# Reading a Binder Interface on a Bacterial Kinase

Target, a serine/threonine protein kinase from Archangiaceae: MVLSVLVSLLVVTAPSGDGWNTYANSRYGYSVAVPAGLQGQGESGNGDGQEFQDSTGKAVLKVWASPVVELDGTPESKTDLAWNRKAAVERWRKQKVRITYQPKGKGWWVLSGEDSQGRVLYLKQLEKEGVVYGFEWSHPKGAKAWQDATARIARDFKLP

Starting design, a minibinder of 63 residues: NSLEEQFKMDPGRQASMLKLFEVDYEEAKAAGEEDDLDDSFEENYEAVKAHFEKHYPEEARKL

In silico complex, binder last:
Amino acid sequence: MVLSVLVSLLVVTAPSGDGWNTYANSRYGYSVAVPAGLQGQGESGNGDGQEFQDSTGKAVLKVWASPVVELDGTPESKTDLAWNRKAAVERWRKQKVRITYQPKGKGWWVLSGEDSQGRVLYLKQLEKEGVVYGFEWSHPKGAKAWQDATARIARDFKLP
Amino acid sequence: NSLEEQFKMDPGRQASMLKLFEVDYEEAKAAGEEDDLDDSFEENYEAVKAHFEKHYPEEARKL
């Protein structure tokens, strides 16, 4: 009897014909397209998401979900979509990320920019039914294949 | 202002950003939410597209 007793919760992938994979998160029910050449670094201990890196560690996809909660019981501490955007803008400004793209619509927003280390960052979050879902894609500036991958990641990020 | 920062990007980055504008618009349209987009969304798209086509006509023809 050859049966693996270890069921890895670190990576759930569905291969495609072009080397991309799909990560489907069982706890929150979202899925994300993972560019070819990225390897999962292990699902978080609470099962909210995962980080994927290429062989150099310089192309990085982070994906997660978290519930909307009041951190200290006040309305101002409610971790909704707007709260998360404000926190991300403040964090990026402290990291000297130059914001170059920041659209938003009903129930979603994007921030994208360039940091002082020559990386391009793309951060998207959506809120649905009391959960904020997000991914951050970062890669070296001028890496055309990684840059072209951004649109597919964004398009194929699916919520339950 | 963010529009000035967008104009300073190299043409490959501008082309990628225009593609992302289109992805975000098509998702809103598919959800029936294109009228809920931020009013600046379409203005920014049109401004970046016009700037890109004016200054990088070779790259614009590749889109």

## The site and the starting design

The target sequence may be one domain of a larger protein. The binding site combines strands, a helix and loops. The strands supply Arg98 to Tyr101, Trp108, Val110, Glu114, Val120, Tyr122 and Lys124. The helix runs from Gln147 to Arg155, and the loops add Gln102 to Lys106, plus Lys141. The surface is therefore mixed: aromatic rings and small apolar side chains sit close to both positive and negative charges.

The binder meets it mainly with helix 2. In the starting design, Arg13 pairs with the target's Glu114, Leu20 packs among Tyr101, Tyr122, Thr150 and Ala151, and Asp24 and Glu27 both reach Lys124. Helix 1 lies near Arg98 and Thr100, and a loop with the start of helix 3 covers Pro103 to Lys106.

Structures and binding outcomes alike are computed, read from how a structure prediction model scores each interface; nothing here was measured. Each candidate below is made from the best design so far and compared with it.

## Tyr101 and the neighbouring strand

The first candidate carries p.Phe21Tyr. Phe21 sits in the binder's helix 2, with its ring packed on the target's Tyr101. The mutation keeps an aromatic ring and adds a hydroxyl. The candidate is far more likely to bind, by the model, and becomes the best design so far. Tyr21 still packs on Tyr101, while elsewhere the binder's Ser2 gains a hydrogen bond to Gln102 and Ser16 gains one to Gln147. The new hydroxyl shows no contact of its own, so the contacts at position 21 do not explain the size of the gain.

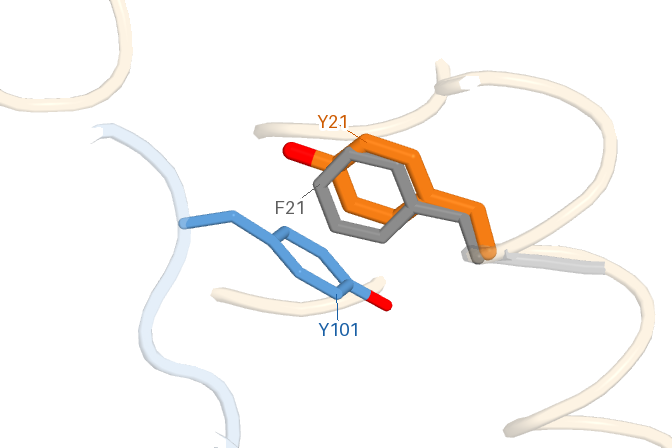
Close-up of p.Phe21Tyr beside the target's Tyr101, with the old side chain in gray, the new one in orange and the target in blue. The close-ups each come from a single predicted structure, whose polar contacts are dashed; the text counts only contacts that most of the models share.

Next comes p.Glu5Asp, in helix 1. Glu5 forms a salt bridge with the target's Arg98 and packs on Arg98 and Thr100. Aspartate has the same charge on a shorter side chain. This candidate is about as likely to bind, by the model, so the best design so far stays in place. Asp5 holds the salt bridge and the packing on Thr100, though Ser16 no longer bonds to Gln147. The retained negative charge probably accounts for the small effect.

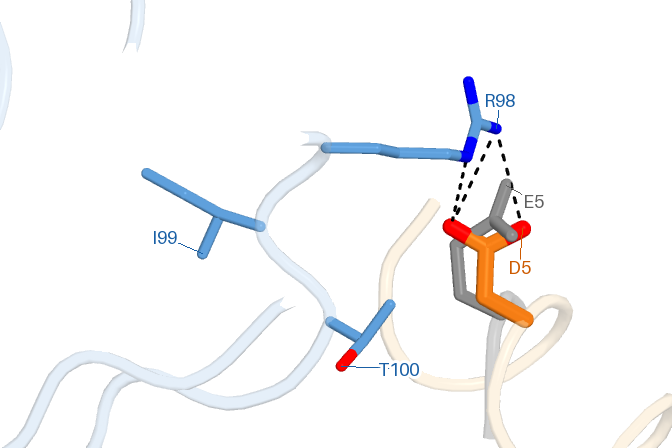
Close-up of p.Glu5Asp with the target's Arg98, Ile99 and Thr100.

## Glu114, Val120 and the start of the target helix

The following candidate combines p.Arg13Gln/p.Tyr21Phe, both in helix 2. Arg13 makes a salt bridge with the target's Glu114 and packs on Val120 and Gln147; Tyr21 packs on Tyr101. One mutation removes a charge, and the other removes a hydroxyl. Together they leave the binder less likely to bind, by the model, and the pair is not carried forward. Gln13 now packs on Lys141, without the salt bridge. Phe21 still packs on Tyr101, and its backbone hydrogen-bonds to that residue. Contacts from Ser2 to Gln102, Glu5 to Thr100 and Val23 to Ala154 disappear. Losing the charge pair with Glu114 may well matter, but the two mutations cannot be separated here.

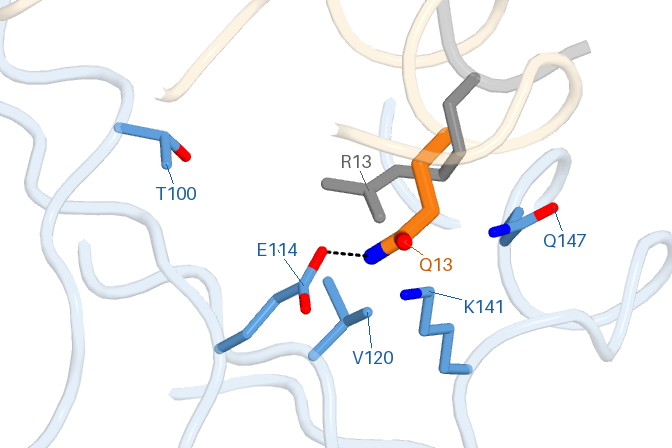
Close-up of p.Arg13Gln with the target's Thr100, Glu114, Val120, Lys141 and Gln147.

Position 13 also receives p.Arg13Phe, this time alone. The residue being replaced is the same Arg13, paired with Glu114 and packed on Val120 and Gln147. Phenylalanine offers bulk and a ring but no charge. The result is far less likely to bind, by the model, and the best design so far is unchanged. The model finds no placement for Phe13 that it trusts, so there are no new contacts to interpret. A likely reason is that an uncharged ring cannot replace arginine's pairing with Glu114.

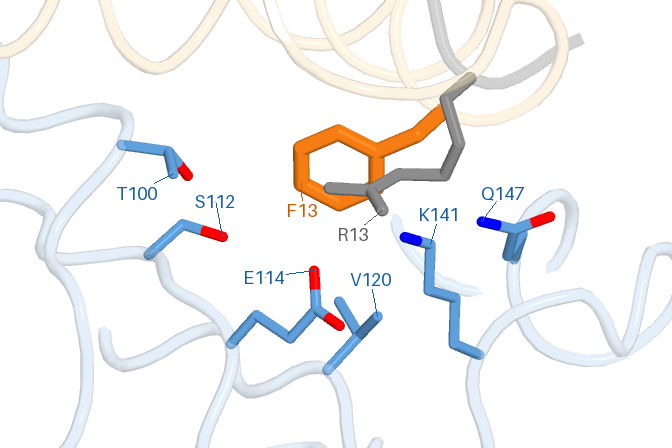
Close-up of p.Arg13Phe with the target's Thr100, Ser112, Glu114, Val120, Lys141 and Gln147.

## The target helix and the Pro103 loop

Further along helix 2, the next candidate has p.Lys19Gly. Lys19 makes only light contact with the target's Ala151. Glycine takes away the whole side chain. The candidate is less likely to bind, by the model, and is set aside. Gly19 has no lasting contact with the target. Since so little contact was there to lose, the cause may lie within the binder: glycine tends to loosen a helix.

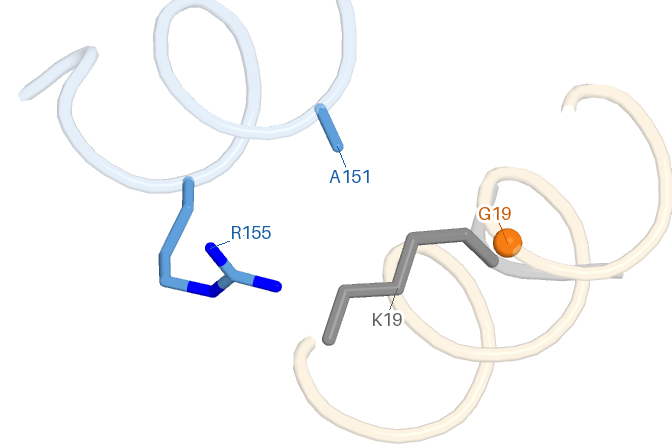
Close-up of p.Lys19Gly with the target's Ala151 and Arg155.

In the loop before helix 3, p.Asp38Tyr is tried. Asp38 is joined to the target's Lys104 by a hydrogen bond between the two backbones. Tyrosine swaps a small acid for a large aromatic ring. By the model, this candidate is neither clearly more nor clearly less likely to bind, and the best design so far remains. Tyr38 packs on Pro103, while the backbone bond to Lys104 is no longer seen. The ring's packing on proline may roughly offset that loss.

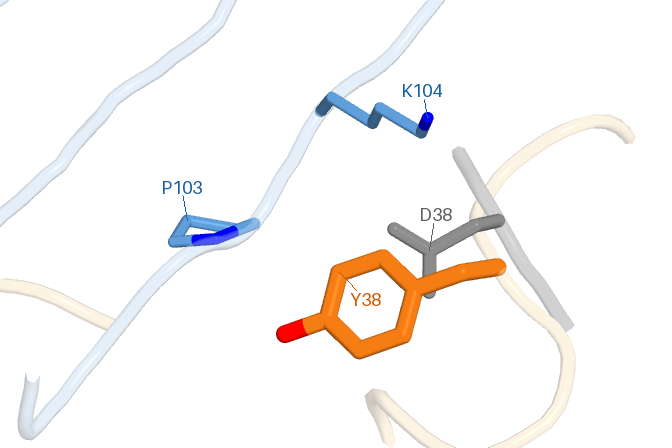
Close-up of p.Asp38Tyr with the target's Pro103 and Lys104.

## From the helix 1 end to the apolar patch

At the start of helix 1, the candidate carries p.Ser2Glu. Ser2 packs on the target's Thr100 and hydrogen-bonds to Gln102. Glutamate is longer and brings a negative charge. This version is more likely to bind, by the model, and becomes the best design so far. Glu2 packs on Thr100 but does not show the bond to Gln102, and Ser16 now bonds to Asp148 instead of Gln147. These contacts do not account for the improvement.

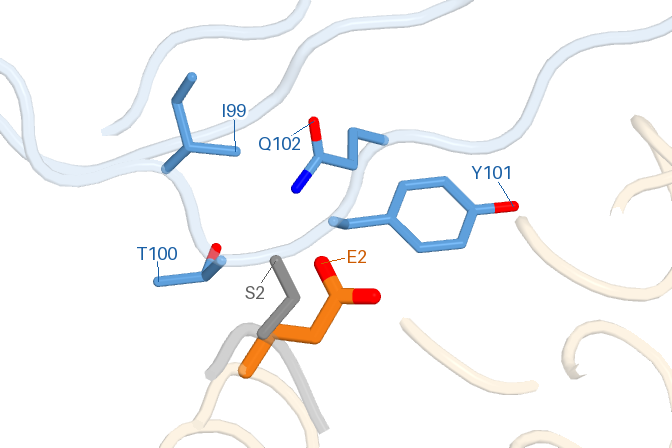
Close-up of p.Ser2Glu with the target's Ile99, Thr100, Tyr101 and Gln102.

The next mutation, p.Leu20Arg, falls in the middle of helix 2. Leu20 packs on the target's Tyr122, Thr150 and Ala151, and its backbone hydrogen-bonds to Tyr101. Arginine replaces a compact greasy side chain with a long charged one. The candidate is far less likely to bind, by the model, and is not kept. Arg20 has no reliable predicted placement, so its contacts cannot be read. The probable difficulty is putting a charge where leucine made apolar contacts.

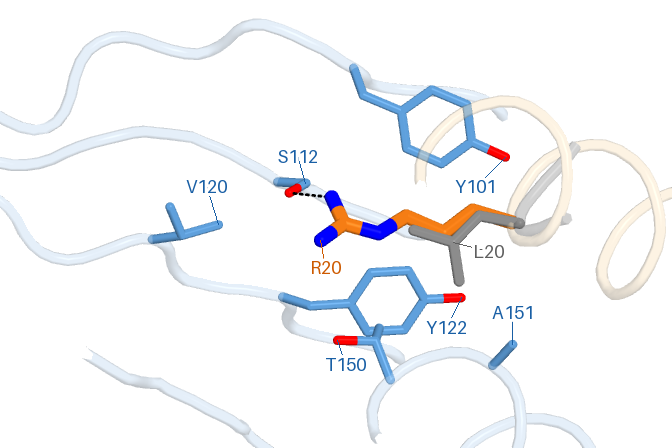
Close-up of p.Leu20Arg with the target's Tyr101, Ser112, Val120, Tyr122, Thr150 and Ala151.

## Along helix 2, from Glu114 to Lys124

Position 13 returns with p.Arg13Asn. In the best design so far, Arg13 forms its salt bridge with the target's Glu114 and packs on Glu114, Val120 and Gln147. Asparagine is polar, but short and neutral. The candidate is far less likely to bind, by the model, and the arginine stays. Asn13 hydrogen-bonds to Gln147. Around it, Glu2 trades packing on Thr100 for a bond to the backbone of Gln102, Leu20 packs on Tyr101, and hydrogen bonds from Gly12 and Ser16 to the target helix are lost. One polar bond seems a poor substitute for the charge pair with Glu114.

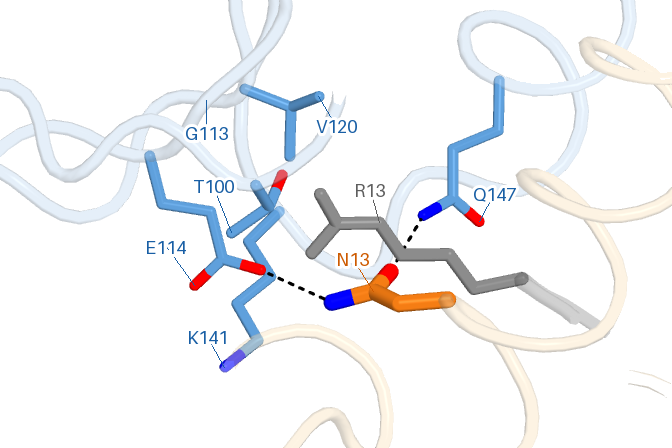
Close-up of p.Arg13Asn with the target's Thr100, Gly113, Glu114, Val120, Lys141 and Gln147.

Another candidate joins p.Glu5Asp/p.Leu20Ile. Glu5 pairs with the target's Arg98 and packs on Arg98 and Thr100. Leu20 packs on Tyr122, Thr150 and Ala151, with its backbone bonded to Tyr101. Both mutations are conservative: one shortens an acid, and the other reshapes an apolar side chain. The pair is more likely to bind, by the model, and is now the best design so far. Asp5 keeps all of Glu5's contacts. Ile20 packs on Tyr101, Tyr122, Thr150 and Ala151, though the backbone bond is gone. Lys19 also gains a salt bridge with Asp148, and Phe41 gains packing on Tyr101. Because p.Glu5Asp made little difference alone in an earlier background, the isoleucine is the likelier contributor, but it has not been tested by itself.

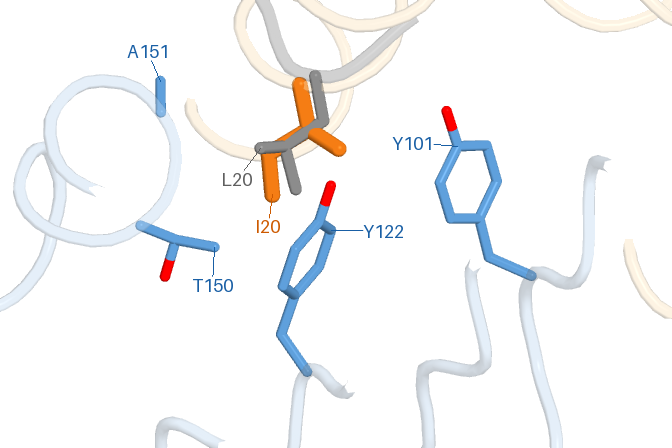
Close-up of p.Leu20Ile with the target's Tyr101, Tyr122, Thr150 and Ala151.

Near the end of helix 2, p.Glu27Leu is introduced. Glu27 forms a salt bridge with the target's Lys124, which leucine cannot do. Even so, the candidate is more likely to bind, by the model, and it becomes the best design so far. Leu27 grazes Lys124 and Ala154, and Ile20 loses its packing on Ala151. The contacts leave this gain unexplained, a reminder that counting salt bridges does not settle an outcome.

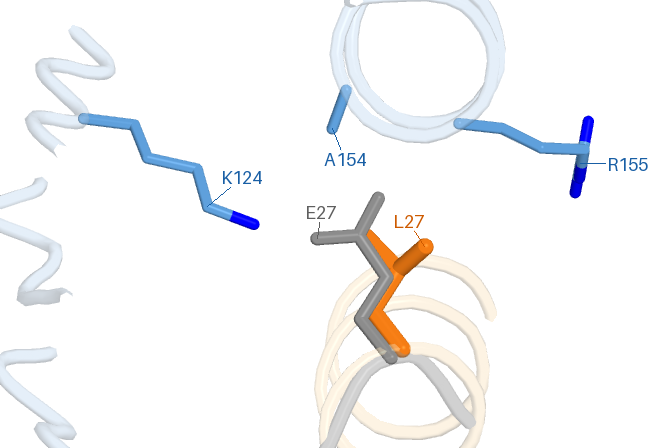
Close-up of p.Glu27Leu with the target's Lys124, Ala154 and Arg155.

## The loop around Lys106 and Pro103

The binder's loop then takes p.Asp36Glu. Asp36 packs on the target's Lys106, and glutamate adds length without changing the charge. The candidate is about equally likely to bind, by the model, so aspartate stays. Glu36 packs on Lys106 just as Asp36 did. The shared acidic character fits the lack of effect.

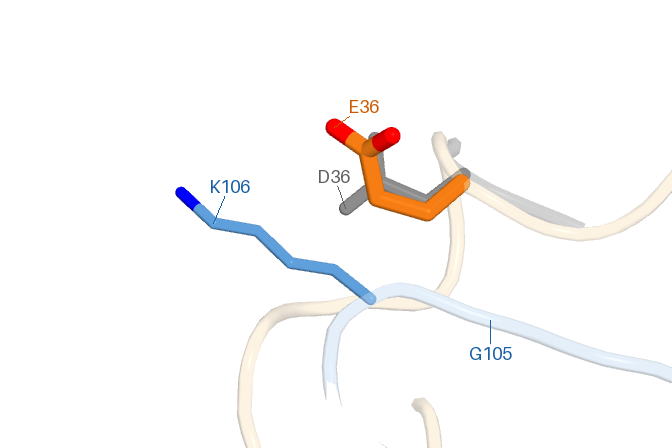
Close-up of p.Asp36Glu with the target's Gly105 and Lys106.

In helix 3, p.Phe41Arg replaces a ring with a flexible, positively charged chain. Phe41 packs on the target's Tyr101 and Pro103. The candidate is less likely to bind, by the model, and phenylalanine is retained. Arg41 still packs on Pro103 but not on Tyr101, and Asp36 loses its contact with Lys106. Losing an aromatic, apolar surface beside Tyr101 is a plausible reason.

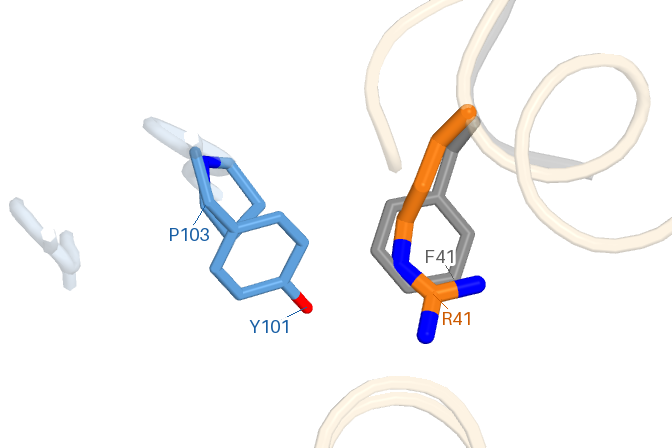
Close-up of p.Phe41Arg with the target's Tyr101 and Pro103.

## Lys124, Trp108 and the loop again

Back in helix 2, the next candidate has p.Asp24Glu. Asp24 hydrogen-bonds to the target's Tyr101 and Tyr122 and packs on Tyr101. Glutamate keeps the acid and lengthens it. The candidate is more likely to bind, by the model, and becomes the best design so far. Glu24 retains both hydrogen bonds, packs on Trp108 and forms a salt bridge with Lys124. Asp38 also bonds to Lys104 again, while Phe41 loses its packing on Tyr101. The longer side chain probably helps the acid reach Lys124.

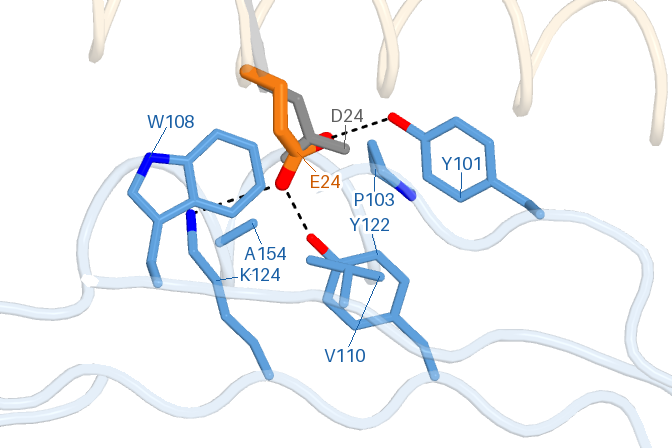
Close-up of p.Asp24Glu with the target's Tyr101, Pro103, Trp108, Val110, Tyr122, Lys124 and Ala154.

A double candidate follows, p.Glu22Arg/p.Asp36Glu. Glu22, in helix 2, has no lasting contact with the target, while Asp36 packs on Lys106. The first mutation reverses a charge, and the second lengthens an acid. Together they make the binder about as likely to bind, by the model, and neither is carried forward. Arg22 also lacks a steady contact, and Glu36 packs on Lys106. A side chain that does not touch the target would be expected to matter little.

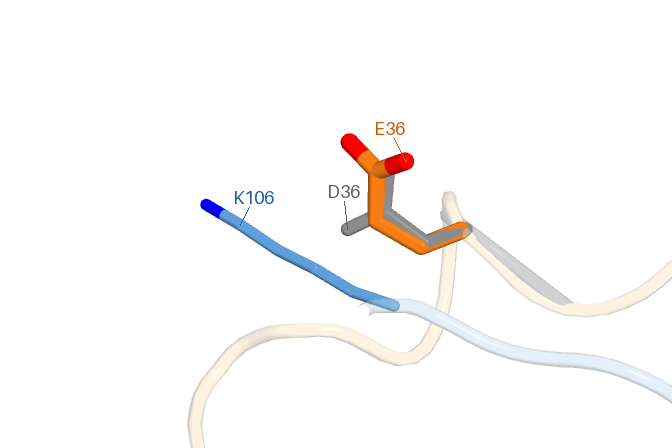
Close-up of p.Asp36Glu, from the double candidate, with the target's Lys106.

The next candidate has p.Asp36Glu alone, now in the background that contains Glu24. Asp36 again packs on the target's Lys106. The outcome is level with the best design so far, by the model, which therefore keeps Asp36. Glu36 makes the same contact, in line with the unchanged charge.

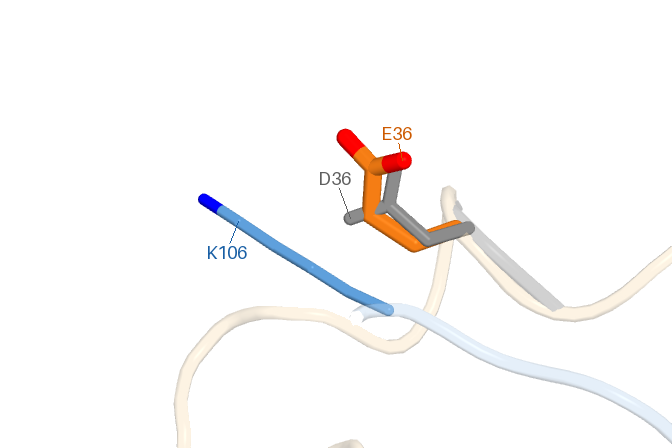
Close-up of p.Asp36Glu with the target's Lys106.

## The design that results

The overall best is the design carrying Glu24, with all the mutations kept before it: NELEDQFKMDPGRQASMLKIYEVEYELAKAAGEEDDLDDSFEENYEAVKAHFEKHYPEEARKL

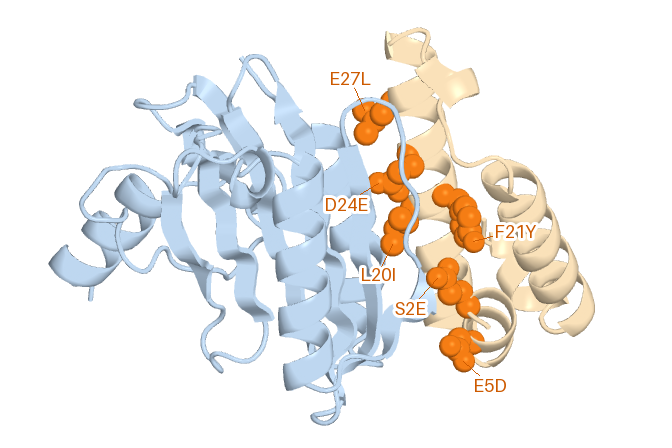
The whole final complex, with the target in pale blue, the binder in pale orange and the side chains that differ from the start as orange spheres.

It is far more likely to bind than the starting design, by the model, and its interface is predicted with confidence.

## What this target wants from a binder

The predictions favor a helix that brings charge to its ends and apolar surface to its middle. At position 13, arginine is the clearest requirement: it pairs with the target's Glu114, and phenylalanine and asparagine each fare far worse. Glutamine also does worse, though it was tested only alongside a change at position 21.

At position 20, the predictions favor an uncharged aliphatic side chain against Tyr101, Tyr122, Thr150 and Ala151. Isoleucine looks at least as suitable as leucine, with the doubt that it arrived with Asp5; arginine is to be avoided. Position 21 favors tyrosine over phenylalanine next to Tyr101, and position 41 favors phenylalanine over arginine near Pro103.

Acids suit several places. Position 24 favors glutamate, which is long enough to engage Lys124 while bonding to Tyr101 and Tyr122. Position 5 needs an acid for Arg98, and either length appears acceptable. Position 36 accepts either acid beside Lys106. Position 2 favors glutamate over serine, and position 27 favors leucine over glutamate, but the contacts explain neither preference.

At position 19, lysine is preferred to glycine, so glycine is best avoided within this helix. Position 38 tolerates aspartate or tyrosine, and position 22, which does not touch the target, seems free to vary. All of these are modelled preferences, and whether any of the designs binds remains to be tested.